Q: The target is desulfoferrodoxin from Candidatus Onthousia: MKIYVCKKCGNVILKLEDKSEALVCCGEKMTLVEANTTEAATEKHLPVYEIKDGMINIKVGEVEHPMTDEHYISFIILASDDNYMIKKLTAGDKPEASFPYDKSYNKIYAYCNLHSLWLTEIK

The starting binder is this antibody Fv: VH: QVQLKQSGPGLVQPSQSLSITCTVSGFSLNDYAIHWVRQSPGKGLEWLGLIITEEEIEYSPAFISRLSISEDNSKSQVFFKMNSLQADDTAIYFCARGPKGGGNKAMFYWGQGTSVTVSS VL: DIVMTQSQKFMSTTVGDRVSITCKASQNVDSFLAWYQQKPGQSPKLLIYSATKRRTGVPDRFTGSGSGTDFTLTISNMQSEDLADYFCQQLYPQPPYTFGGGTKLEIK

Backbone model:
């Protein structure tokens, strides 16, 4: 999974086909985002989850992340090798998502507009 | 609580320098941009510049030759200095917080303003 | 620099009216536009960001609309506390981030 951001305008894209490095936004190349590389409170950013009754219930994080106009979790992704499920969030939403779950799903991503991408692997 | 508190002189003589300190609380300067704006009856609101980090400072082209913005993260302070003031630099000077990149651009929190009069 | 124009410097209104304040950019700014309210002796207060998004806590009688070059702030059911100066600002991804000249709402 490759996610790119524009540091000038905040565009976030998921690159589904990986062909060219020529991703330009606001006059500059977009930045490839590496999960879990930002120095910030891990207890507020690492997704936590509970699997129950065929569902996965995700929160960001163990301590609830802010959801203000300026500082929020933008989306949560549940991923497998072949599939993504995405919950888009905005200011005022709870930083939570629930998805139908099966064992093929092994990764949970959350994106903070200030503190970038965070990844929890499902064991 | 987010606060931006401004200090600095209110009366400045022509050709002297203006220095204003914006002291912030309730947030980290690492997470936000600090903008500088002035307001005068003749010119309205004018954007002067911003600082995101020590390495990422932008100035309005109209002011770049005489404006310097810097910060001290350990003291939660941003410093504004403008040289060679003239009468038409008489204005209220503001610092304001906005997102540093991505997300919802706007100036969400403003300091109380520093009224500056340049008199001959 | 991108020039922001608020063609009406003053607007006369009464309580209960619907008021529309316009702002025009000299070039496309997409949706990178903010609206501010300012009362005498106070700092500006953000009302609308991203052209149409109300800041949390702003009454829903304030509505931002438009994109590109033409933008409107609409106040439905005008209240006496809404008498103020109103400014637009473009925040297109290249500074300087310029302001409109302002529109002052006054009582008829």

How does it sit?

A: The structures and binding effects here are all predictions, with no binder made or tested. H: and L: mark the heavy and light chains, each numbered sequentially; unprefixed residues are the target's.

At the target's acidic loop, H:Arg97 forms a salt bridge with Glu70, while H:Tyr32, H:Pro99 and H:Phe108 lie against it. H:Asn104, L:Tyr49 and L:Thr56 hydrogen-bond to Asp69. Elsewhere, L:Phe32 and L:Pro93 rest on Cys9, H:Lys105 bonds to the Lys8 backbone, and H:Asp31 bonds to His115.

Q: The first step is H:I52L/L:D30E/L:Q94N, at CDR positions with no steady target contact. What happens?

A: Predicted affinity is higher, making this the best design so far. L:Asn94 hydrogen-bonds to Lys8, while the other two still make no steady contact. The shorter amide may be better placed, though no change is isolated.

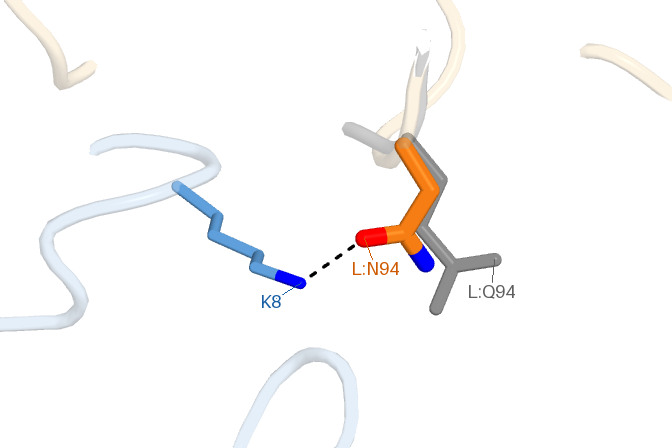
L:Q94N beside Lys8, with the old side chain gray, the new one orange and target residues blue. These views use one predicted model apiece and draw its polar contacts as dashes; the description keeps to bonds found in a majority of the models.

Q: Building on that, what about H:D31Q/H:G102V? H:Asp31 bonds to His115, and H:Gly102 in CDR-H3 grazes Lys7 through Gly10.

A: The pair is predicted to diminish binding greatly, and no reliable pose emerges. Losing the aspartate's charge or crowding the glycine's position could be responsible.

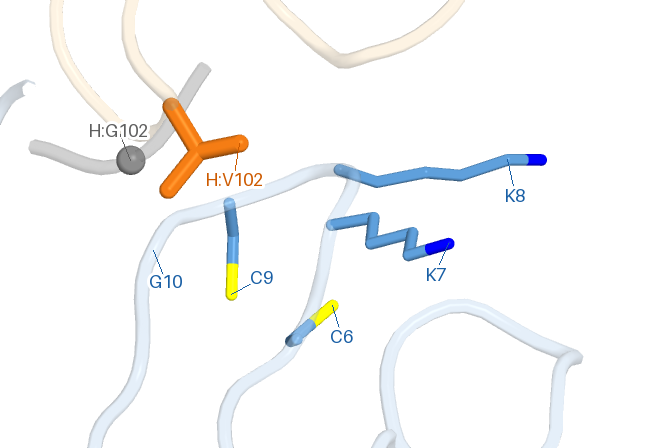
H:G102V with target residues Cys6 through Gly10.

Q: And H:D31G/H:K105E? The aspartate bonds to His115, and H:Lys105 now only brushes Lys8.

A: Predicted affinity is far lower, with the binder's placement uncertain. Glycine cannot make the side-chain bond, and glutamate adds negative charge to a loop serving an acidic patch; either might matter.

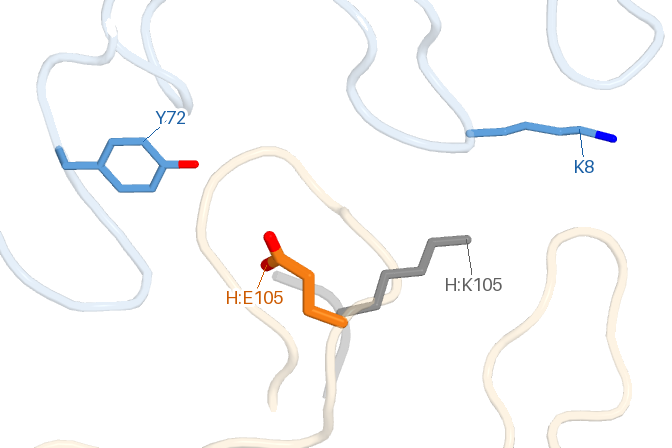
H:K105E overlaid on the earlier design's pose, with Lys8 and Tyr72.

Q: Next is H:G102D/L:F32I/L:R55S. The glycine skims Lys7 through Gly10, L:Phe32 rests on Cys9, and L:Arg55 lightly touches Asp69.

A: This is computed to be highly unfavorable and yields no trustworthy pose. A flexible glycine, an aromatic ring and a positive charge go together, so their effects cannot be separated.

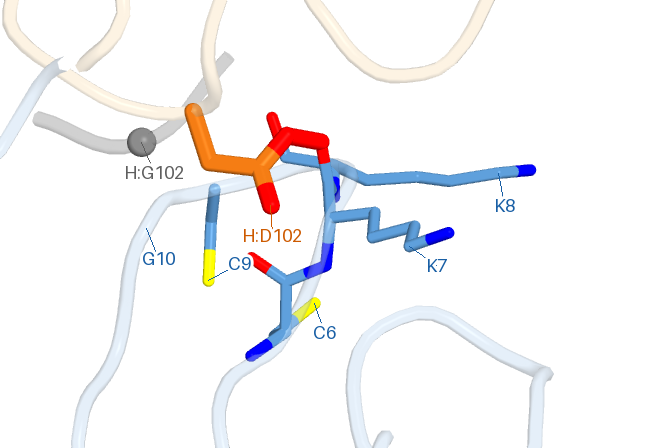
H:G102D with target residues Cys6 through Gly10.

Q: What does H:F108I do alone? This CDR-H3 ring lies against Asp69 and Glu70.

A: Predicted affinity falls sharply, and the pose becomes unreliable. Isoleucine is also hydrophobic, so the ring's flat shape probably matters, either against the target or in supporting CDR-H3.

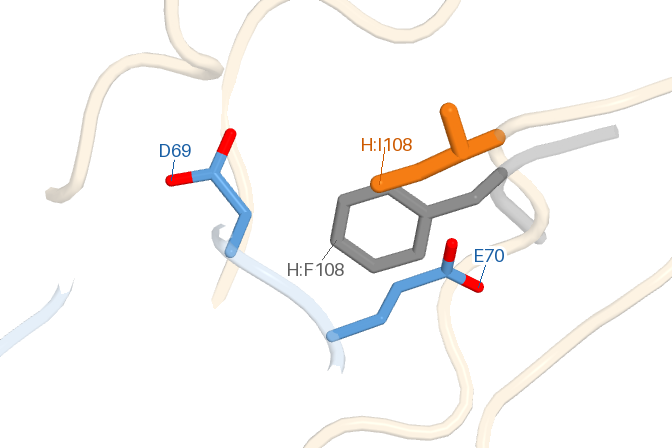
H:F108I beside Asp69 and Glu70.

Q: H:L52I/H:F108Y/L:E30D adds a hydroxyl to that ring and restores two starting residues at positions without steady contacts. How does it fare?

A: It is computed to be unfavorable. H:Tyr108 keeps the ring's contacts and H:Gly102 gains a backbone bond to Lys8, but H:Asp31 loses His115 and H:Tyr32 loses Leu114. Those losses may outweigh the gain, though the tyrosine cannot be singled out.

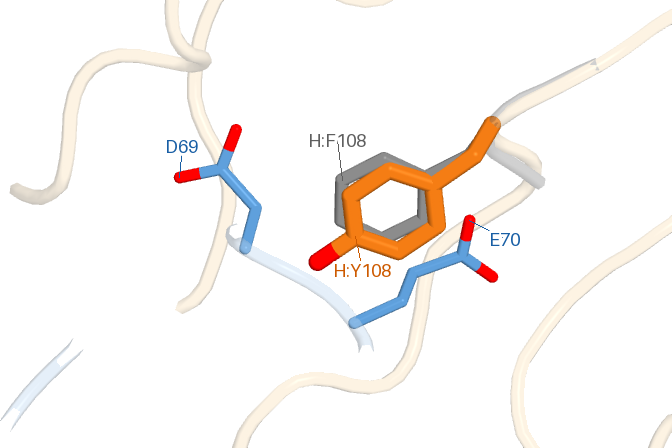
H:F108Y beside Asp69 and Glu70.

Q: What about L:R55N, in CDR-L2, where the arginine just reaches Asp69?

A: It is predicted to diminish binding severely, leaving no dependable pose. So light a contact hardly explains that. The arginine may offset the acidic loop's charge or hold neighboring binder residues in place.

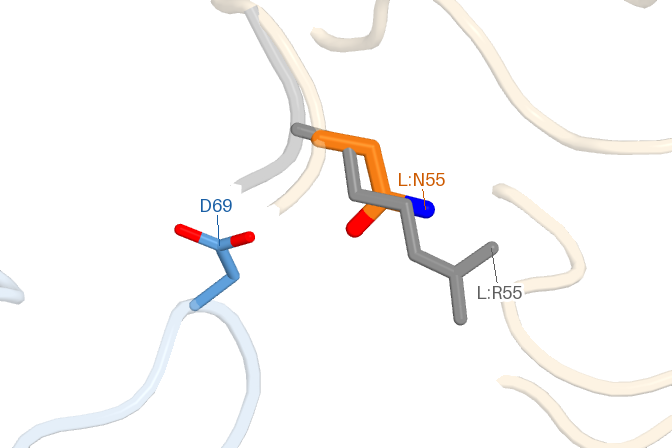
L:R55N overlaid on the earlier design's pose, with Asp69.

Q: And H:G101H, where the CDR-H3 glycine grazes Lys7?

A: Predicted affinity is about the same, so the glycine stays. Histidine also only grazes Lys7, suggesting room for a side chain but little for it to grip.

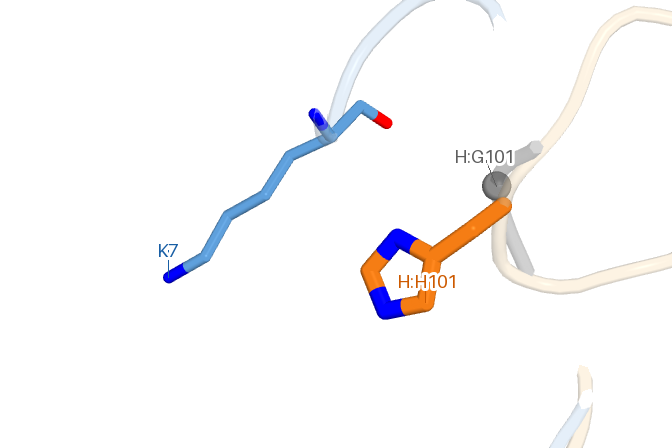
H:G101H beside Lys7.

Q: L:Y49F removes a hydroxyl from a framework tyrosine that both touches and hydrogen-bonds to Asp69. What follows?

A: Computed binding is essentially unchanged, and tyrosine is retained. Phenylalanine keeps the ring contact without the bond, so the hydroxyl seems to add little.

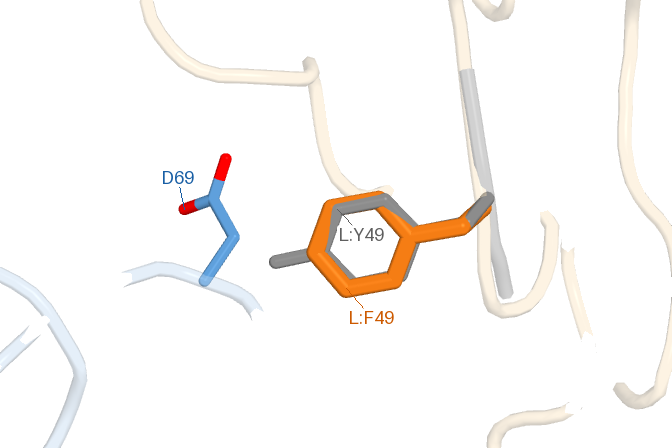
L:Y49F beside Asp69.

Q: What about H:G98T, at a CDR-H3 glycine in marginal contact with Glu70?

A: It is predicted to boost binding and joins the best design so far. Threonine's own contact stays marginal, but H:Asn104 now lies against Tyr72. The branched side chain may steady the loop in a useful shape.

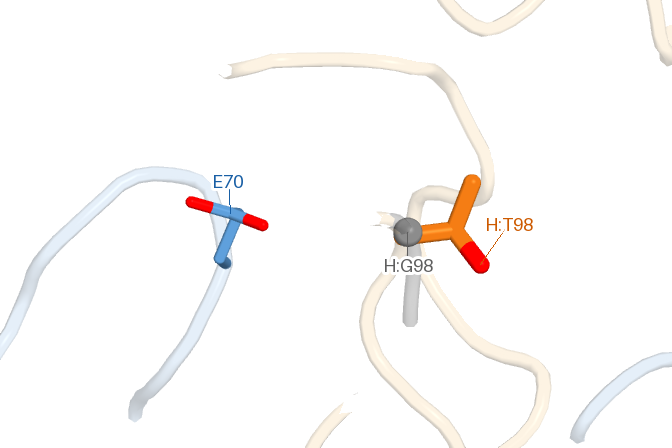
H:G98T beside Glu70.

Q: Then comes H:T53S/H:E54G, in CDR-H2, where neither residue steadily touches the target.

A: Predicted affinity is higher, and both are carried forward. They still make no steady contact, yet H:Lys100 now meets Leu114 and H:Gly101 forms a backbone bond with Gly10. The effect looks indirect, perhaps because less bulk or negative charge lets CDR-H3 settle.

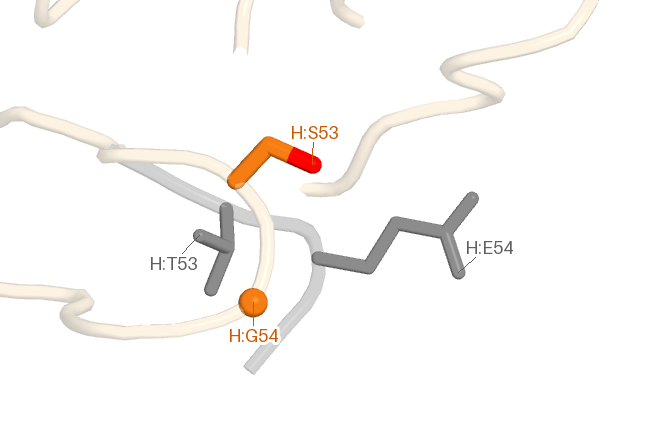
H:T53S/H:E54G, with no target residue close enough to draw.

Q: How about H:D31I/H:N104H? The aspartate bonds to and lies against His115; the asparagine bonds to the Asp69 backbone and touches Tyr72.

A: The combination is computed to be unfavorable. H:Ile31 contacts Leu114 and His115, and H:His104 bonds to Tyr72, but the former bonds to His115 and Asp69 are gone, as is H:Gly101's to Gly10. The new contacts apparently fail to compensate.

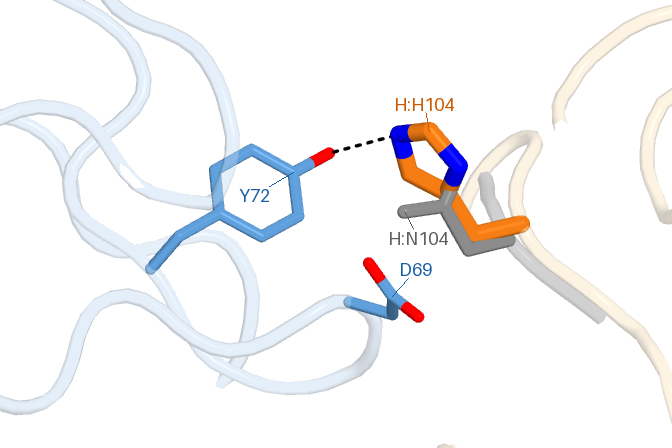
H:N104H with Asp69 and Tyr72.

Q: What of H:G102D by itself, at the glycine skimming Lys7 through Gly10?

A: Predicted affinity is lower. The aspartate lightly touches Cys9, Gly10, Tyr72 and Asn113, and H:Lys105 gains a bond to Tyr72. However, H:Lys100 leaves Leu114, H:Asn104 loses its Asp69 bond, and L:Pro93 leaves Lys8. A side chain here seems to displace the loop, which would also fit the earlier valine result.

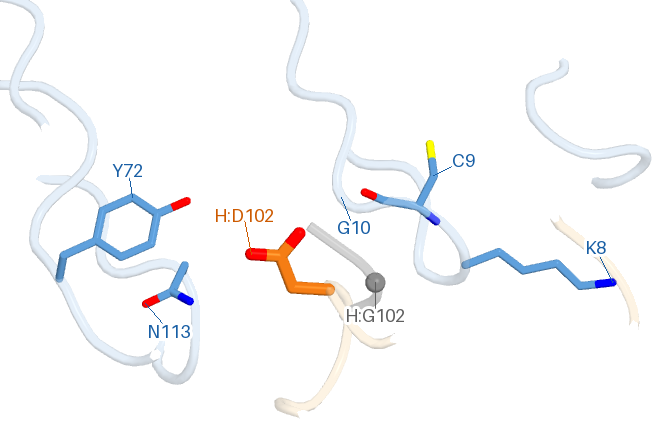
H:G102D with Lys8, Cys9, Gly10, Tyr72 and Asn113.

Q: And H:D31R/H:F108H, replacing the partner of His115 and the ring against Asp69 and Glu70?

A: Predicted affinity drops steeply, with no credible pose. Charge reversal beside His115 or a smaller, polar ring at the acidic loop could each contribute.

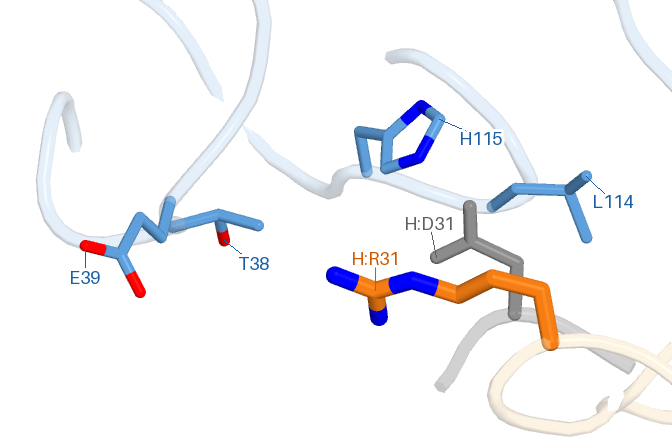
H:D31R with Thr38, Glu39, Leu114 and His115.

Q: What does H:G103T do? This CDR-H3 glycine shares a backbone hydrogen bond with Cys9.

A: It is computed to be roughly neutral and is not adopted. Threonine gives up that bond and rests against Tyr72 and Asn113, apparently an even trade.

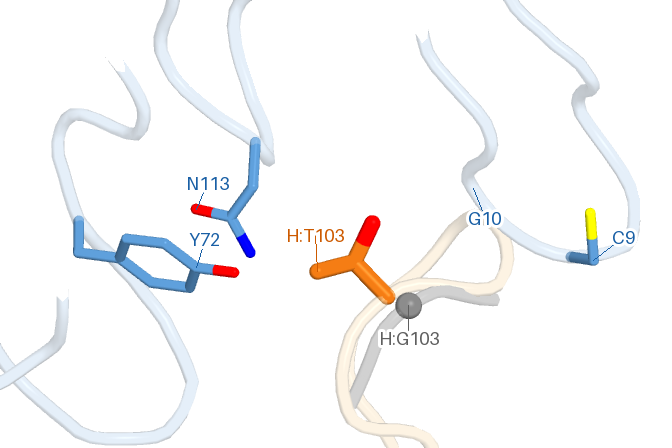
H:G103T with Cys9, Gly10, Tyr72 and Asn113.

Q: Consider H:Y32G/H:P99F/L:R55I. The CDR-H1 tyrosine contacts Glu70 and Leu114, the proline lies against Glu70, and the arginine brushes Asp69.

A: These are predicted to diminish binding greatly, and the pose is in doubt. Removing the arginine was already costly in an earlier step, and reshaping the surface around Glu70 may add to that.

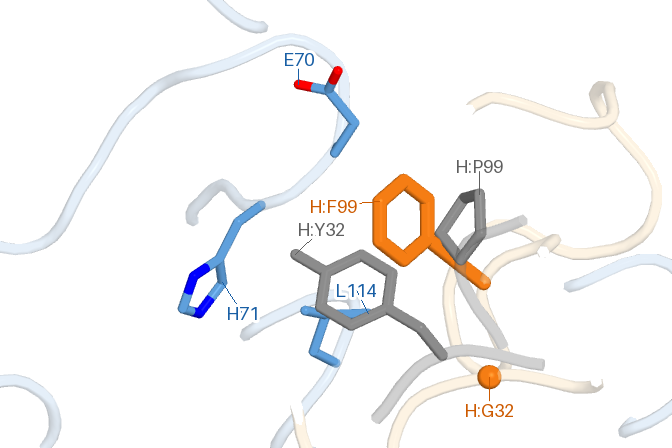
H:P99F and H:Y32G with Glu70, His71 and Leu114.

Q: And H:Y32I/L:T56E? The tyrosine spans Glu70 and Leu114, while L:Thr56 bonds to Asp69 through both backbone and side chain.

A: The pair is computed to be very unfavorable, without a convincing pose. Glutamate may repel Asp69, and isoleucine may lack the tyrosine's reach.

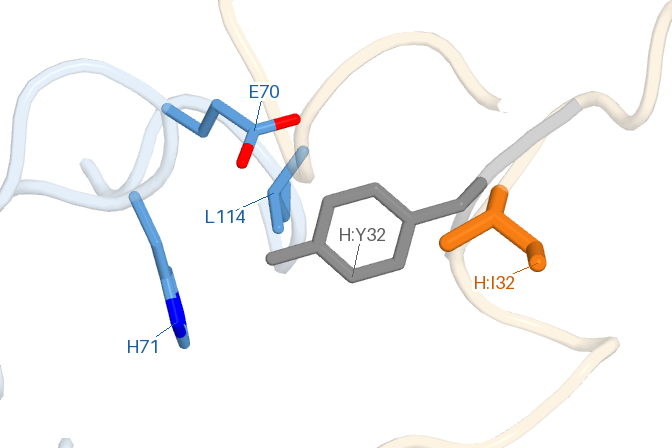
H:Y32I overlaid on the earlier design's pose, with Glu70, His71 and Leu114.

Q: Which design is best overall?

A: It carries H:I52L/H:T53S/H:E54G/H:G98T and L:D30E/L:Q94N. Its predicted affinity is far higher than the starting design's, and its interface is modelled confidently.

The sequence is: VH: QVQLKQSGPGLVQPSQSLSITCTVSGFSLNDYAIHWVRQSPGKGLEWLGLILSGEEIEYSPAFISRLSISEDNSKSQVFFKMNSLQADDTAIYFCARTPKGGGNKAMFYWGQGTSVTVSS VL: DIVMTQSQKFMSTTVGDRVSITCKASQNVESFLAWYQQKPGQSPKLLIYSATKRRTGVPDRFTGSGSGTDFTLTISNMQSEDLADYFCQQLYPNPPYTFGGGTKLEIK

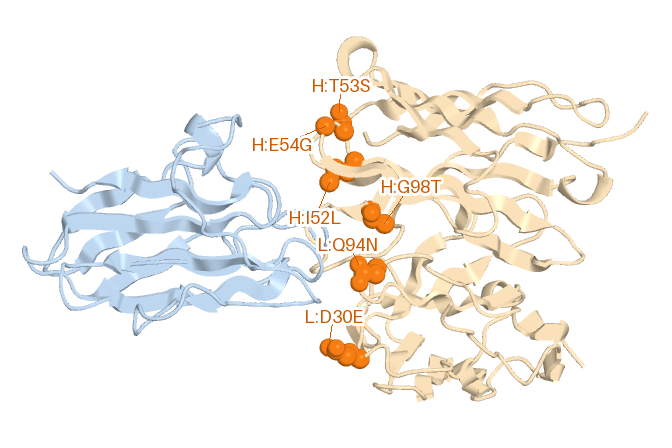
The final complex, target pale blue and binder pale orange, with side chains that differ from the start as orange spheres.

Q: What does this target want from a binder?

A: Around Asp69 and Glu70, the predictions favor positive charge, rings and hydrogen-bond donors: H:Arg97, L:Arg55, H:Phe108, H:Tyr32, H:Pro99, H:Asn104 and L:Thr56. At L:49, either tyrosine or phenylalanine serves. His115 appears to suit H:Asp31, although that residue is never changed alone.

Along Lys8 through Gly10, the favored design uses L:Phe32 and L:Pro93 for close contact, a short amide at L:94, and backbone bonds from CDR-H3. There, H:102 does best as glycine, while H:101 tolerates histidine and H:103 threonine. Threonine at H:98 and the smaller pair at H:53 and H:54 seem to help indirectly.

The predictions argue against replacing H:Phe108 or L:Arg55, adding a side chain at H:102 and, less certainly, putting acidic residues near Asp69 or giving up the bond to His115.